User: What surface does this nanobody cover on its target, a DUF1330 domain-containing protein from Gammaproteobacteria?

Target: MAAYAIVDVHIFDIADYLDYQQALGPLLREAGARYLARGGEFEVFAGHMQPERLIILEFPSHDRLRQFFQGDDYQALLPQQEACCRACVIGVSGLPEPTLP

Starting nanobody: QVQLVESGGGLVQAGGSLRLSCAASGITIREHIMGWYRQAPGKERELVAGILVRTGLIYYADSVKGRFTISRDNAKNTVYLQMNSLKPEDTAVYYCAADSADWDPYSYWGQGTQVTVSS

Here is the predicted structure of the unmutated complex.
């Protein structure tokens, strides 16, 4: 059952962010993640959210998502992430597969 | 299909100016980090200037700060590089690039436009 990382990234250093993305990409691929949205247009229809760059990643399961974000490889990148951006990351379980005939 | 088309390159005397344009189709530049890279013969490609189009955050390489200006026109889906006070060491092929939705942030590239600065 899939799980989703919902990320809001406020970038303050473009060159470092691109280097960070280049380092992050192979780790995401190995974790089985794929981008569903990355920097696309967004609208706030209600509430007080002020996102800047929204990213949605699909993982094969919540356990795989948790293992990635709590894992040593991602944690080792945090200093590089913090040098280029401020990120808010939420993991959420997807719905169970519908039991349809 | 994504297409980035550079124009505005040419031959110019040291101290002169050129304006490069990058017209994009197949993407909306507002959704991207757009960049200008350059590659001189025998050198690696380097990021010269970048813009997070949605917010207007800008990056310049130290070698071009104060001389080059990146800008955009969202209505024309176009990014520009104004190059002033050009030096012979600025001679290179200049490439427009956009970050992408895949694992490599440099997936979309133009064909390049030659800039030659004579002394």

Model: It covers a largely hydrophobic helical stretch, plus neighboring strands and loops bearing charged side chains. Structures and binding outcomes here are all computed, not measured. Numbering runs sequentially along each chain, without an antibody scheme.

User: What does S to T at position 100 in CDR3 do?

Model: The serine's backbone hydrogen-bonds to target R38. Computed binding holds level, so the start remains the running best. Threonine loses that bond and grazes target L18, while binder D104 gains a possibly compensating salt bridge to R38.

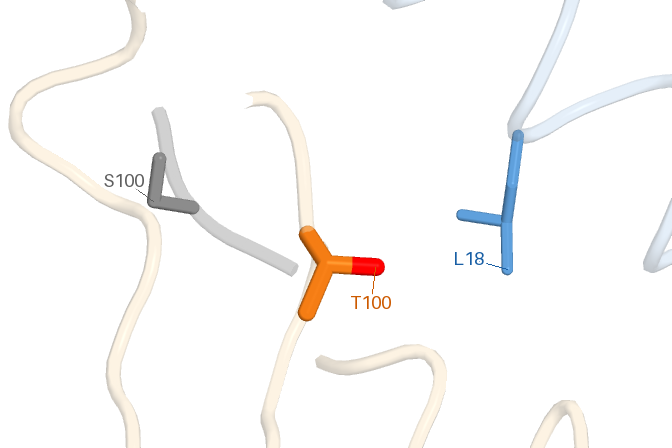
S to T at position 100 near target L18, with the old binder overlaid on the new pose (old side chain gray, new orange, target blue). Only one of the repeated predictions is pictured each time, with dashes for its possible hydrogen bonds; only those that persist from model to model count as bonds in the text.

User: And E to S at position 31 in CDR1?

Model: The glutamate rests on target G40, near the like-charged E41. The variant ties by the score and is not kept. Serine preserves the G40 contact, and removing the apparent repulsion seems to earn nothing.

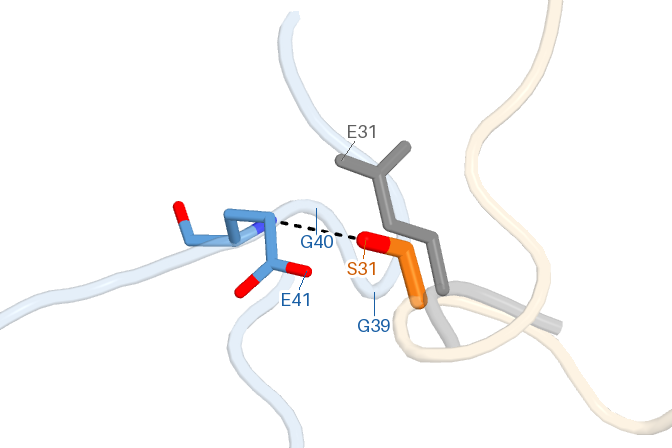
E to S at position 31, beside target G39, G40 and E41.

User: What about R to N at position 54 in CDR2?

Model: Arginine lies against target F42. Computed binding goes down. Asparagine only brushes target E52, probably lacking the reach and positive charge that suit this acidic loop region.

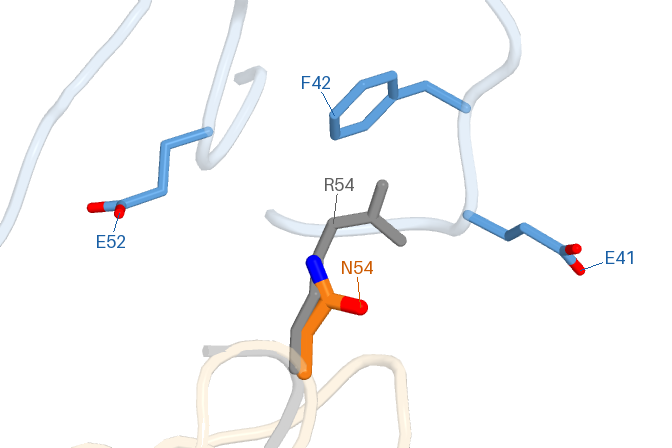
R to N at position 54, with target E41, F42 and E52.

User: How does G to N at position 50 fare?

Model: The glycine scarcely meets target I14. This variant is far inferior by the score. Asparagine presses on I14, but binder Y59 loses I14 and binder L47 loses target A15, suggesting that a side chain here crowds its neighbors.

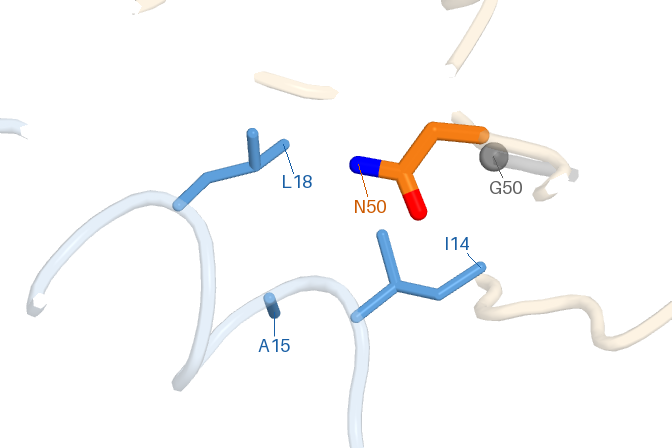
G to N at position 50, with target I14, A15 and L18.

User: And L to I at position 57?

Model: The binder's leucine nestles against target I11, F12 and I14. Computed binding drops. Isoleucine retains only I14, so branching nearer the backbone apparently fits this hydrophobic patch less well.

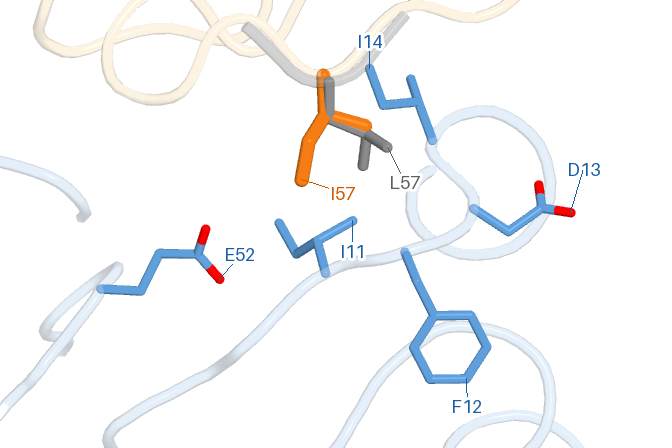
L to I at position 57, with target I11, F12 and I14.

User: What happens with Y to I at position 59?

Model: Tyrosine covers target I14 and A15. Computed binding goes down sharply. Isoleucine keeps I14 but misses A15, likely because it cannot span the helix as the ring does.

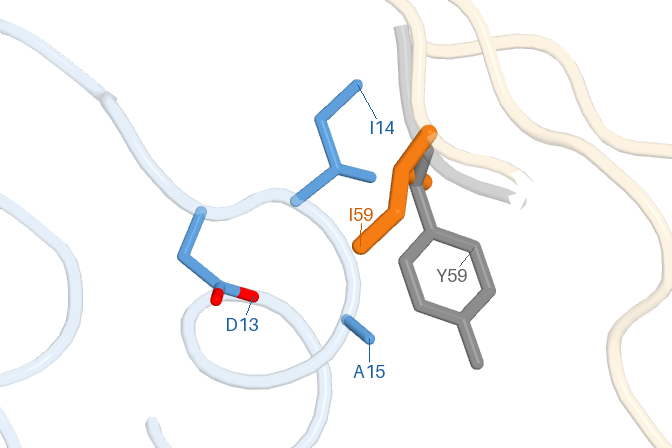
Y to I at position 59, with target D13, I14 and A15.

User: And R to W at position 54?

Model: Arginine's contact is again target F42. By the score, the variant is much inferior. Tryptophan touches both E41 and F42, yet like asparagine it lacks a positive charge, which may matter more than added surface.

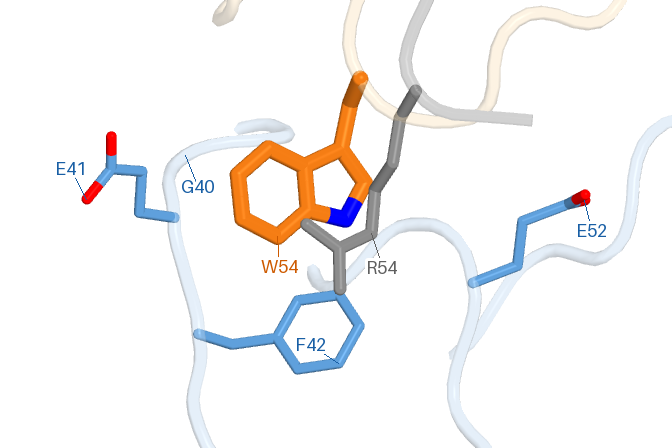
R to W at position 54, with target E41, F42 and E52.

User: What of I to L at position 51?

Model: Isoleucine hardly reaches target I14. Computed binding is essentially unchanged, and the start stays. Leucine is equally peripheral, which probably explains the tie.

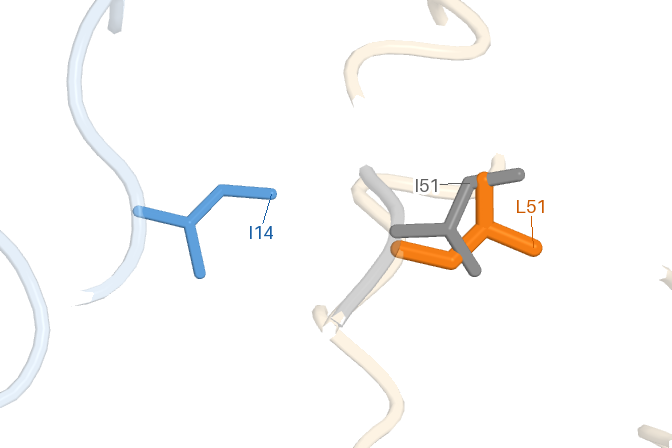
I to L at position 51, near target I14.

User: How about D to A at position 102 in CDR3?

Model: The aspartate just grazes target R38. Computed binding goes up, making this variant the running best. Alanine's backbone hydrogen-bonds to target Q22, and binder D104 forms a salt bridge with R38, although some other CDR3 contacts disappear. Shedding a poorly paired charge may let the loop settle differently.

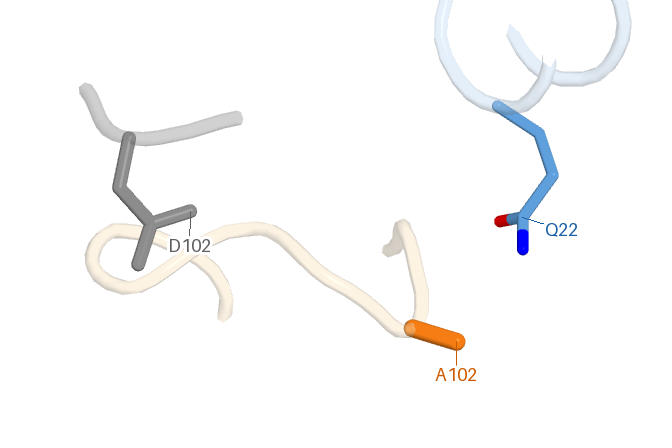
D to A at position 102 near target Q22, with the old binder overlaid on the new pose.

User: On that design, what does Y to R at position 59 do?

Model: The ring still sits on target I14 and A15. Computed binding falls steeply. Arginine keeps I14 and gains a salt bridge to target D13, but A15 is lost, as is binder D104's bridge to R38. The new charge pair seems a poor substitute for aromatic packing.

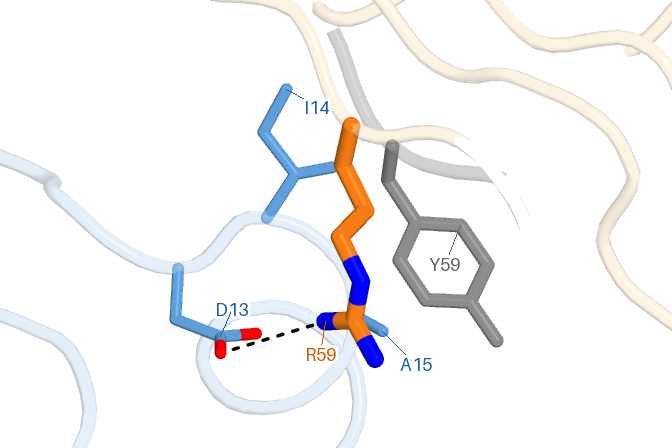
Y to R at position 59, with target D13, I14 and A15.

User: And E to L at position 31?

Model: In the running best, glutamate touches target G40 and hydrogen-bonds to the backbone of E41. The variant is inferior by the score. Leucine contacts both without that bond, and binder D104's salt bridge goes. Since serine was tolerated earlier, this loop may prefer a polar partner.

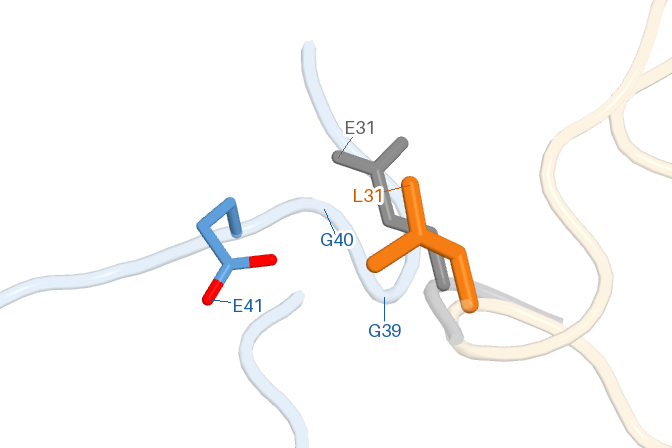
E to L at position 31, with target G39, G40 and E41.

User: What comes of D to H at position 99?

Model: Aspartate forms a salt bridge with target R53. The variant is superior by the score and becomes the running best, carrying A102 along. Histidine gives up the bridge and leans on target L18, while binder R54 trades a salt bridge to E41 for a hydrogen bond to target E52's backbone. A ring plausibly suits the hydrophobic helix better than an acid does.

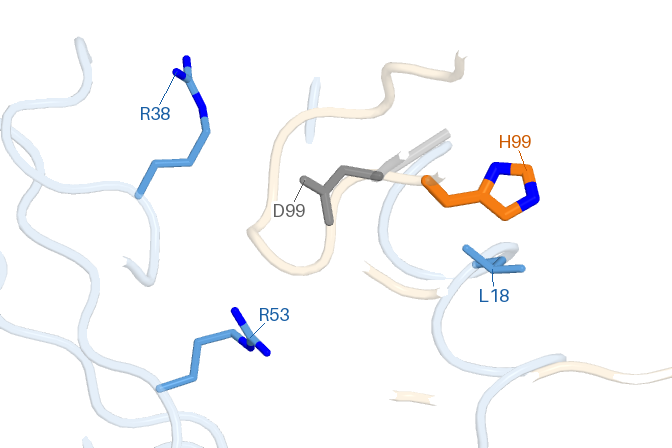
D to H at position 99, with target L18, R38 and R53.

User: And E to K at position 31?

Model: Glutamate now simply rests on target G40. Computed binding goes down. Lysine only skims target E41 and R53, and binder R30 and R54 lose contacts with the target loop. A further positive charge may unsettle those arginines.

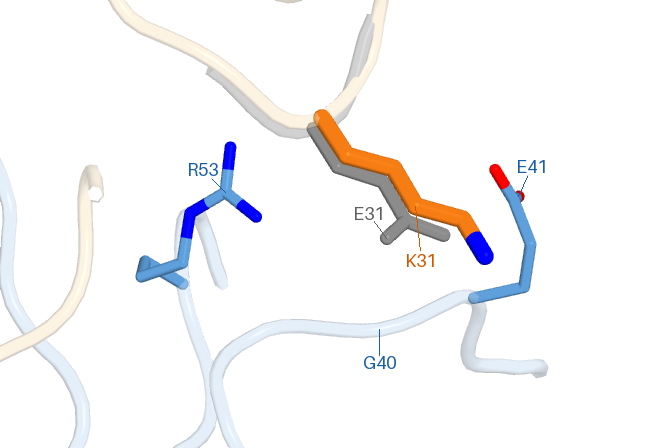
E to K at position 31, with target G40, E41 and R53.

User: What about A to W at position 101?

Model: Alanine touches target R53, and its backbone hydrogen-bonds to target Y17. The result is far inferior by the score. Tryptophan keeps both contacts, but binder W103 loses target I55 and binder R30 stops packing on E41. Crowding is plausible, though the contacts do not fully explain so large a drop.

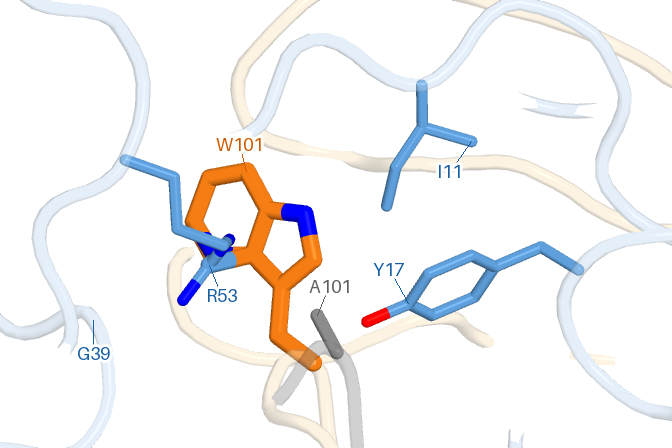
A to W at position 101, with target I11, Y17, G39 and R53.

User: And L to N at position 52?

Model: Leucine lies against target I11. Computed binding barely moves, so the running best stands. Asparagine instead hydrogen-bonds to target R53, perhaps an even trade.

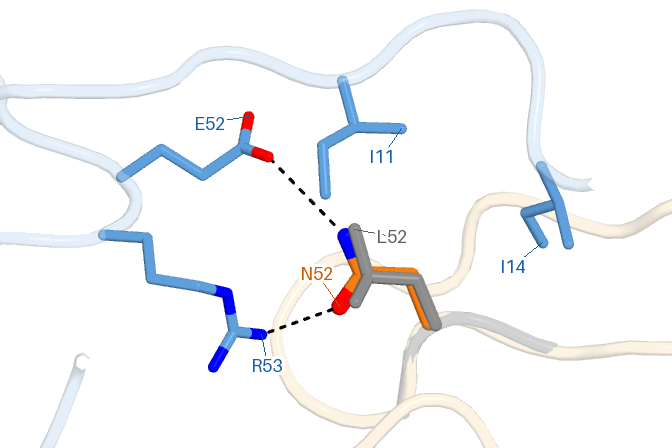
L to N at position 52, with target I11, I14, E52 and R53.

User: What does Y to G at position 59 do?

Model: Tyrosine spans target I14 and A15. Computed binding goes down a long way. Glycine barely reaches I14, and binder S100 and A101 lose backbone hydrogen bonds. Like isoleucine and arginine, it misses A15, suggesting that the ring's coverage matters.

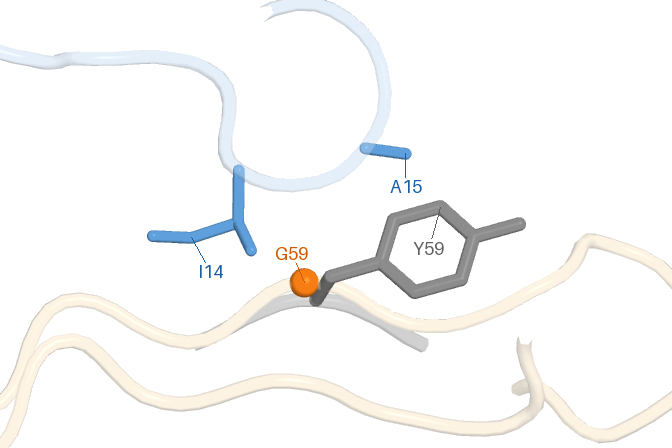
Y to G at position 59, with target I14 and A15.

User: Which design comes out best overall?

Model: The one with D to A at position 102 and D to H at position 99. It is far superior to the start by the score, with a confidently predicted interface.

Final nanobody: QVQLVESGGGLVQAGGSLRLSCAASGITIREHIMGWYRQAPGKERELVAGILVRTGLIYYADSVKGRFTISRDNAKNTVYLQMNSLKPEDTAVYYCAAHSAAWDPYSYWGQGTQVTVSS

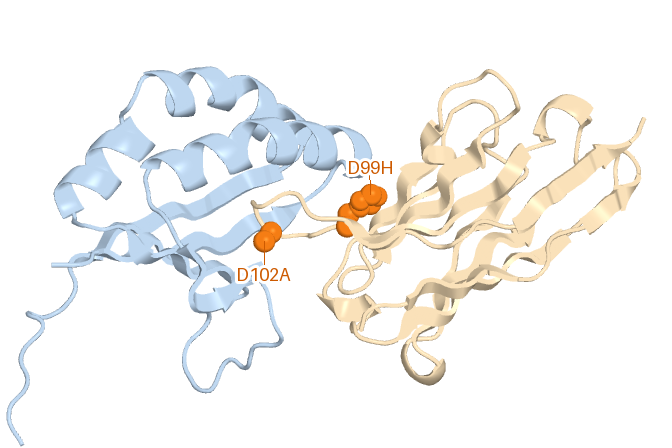
The final complex, with the target pale blue, the binder pale orange and the changed side chains as orange spheres.

User: So what does this target want from a binder?

Model: The predictions favor leucine at binder position 57 and tyrosine at 59 over the target's I11 to A15 patch, with glycine at 50 leaving room. They favor arginine at 54 by the acidic loops, and glutamate or serine at 31.

In CDR3, they favor histidine at 99 against target L18 and small alanines at 101 and 102. In the final model, binder W103 sits among target V7, V9, Y17, L24, L28, I55, L57 and F69, while binder D104 and R30 pair with target R38 and E41 respectively, though no variant tests those binder positions.

Positions 51, 52 and 100 tolerate the changes tried. The predictions argue against bulk at 50 or 101, aspartate at 99 or 102, leucine or lysine at 31, and the replacements tried at 54, 57 and 59.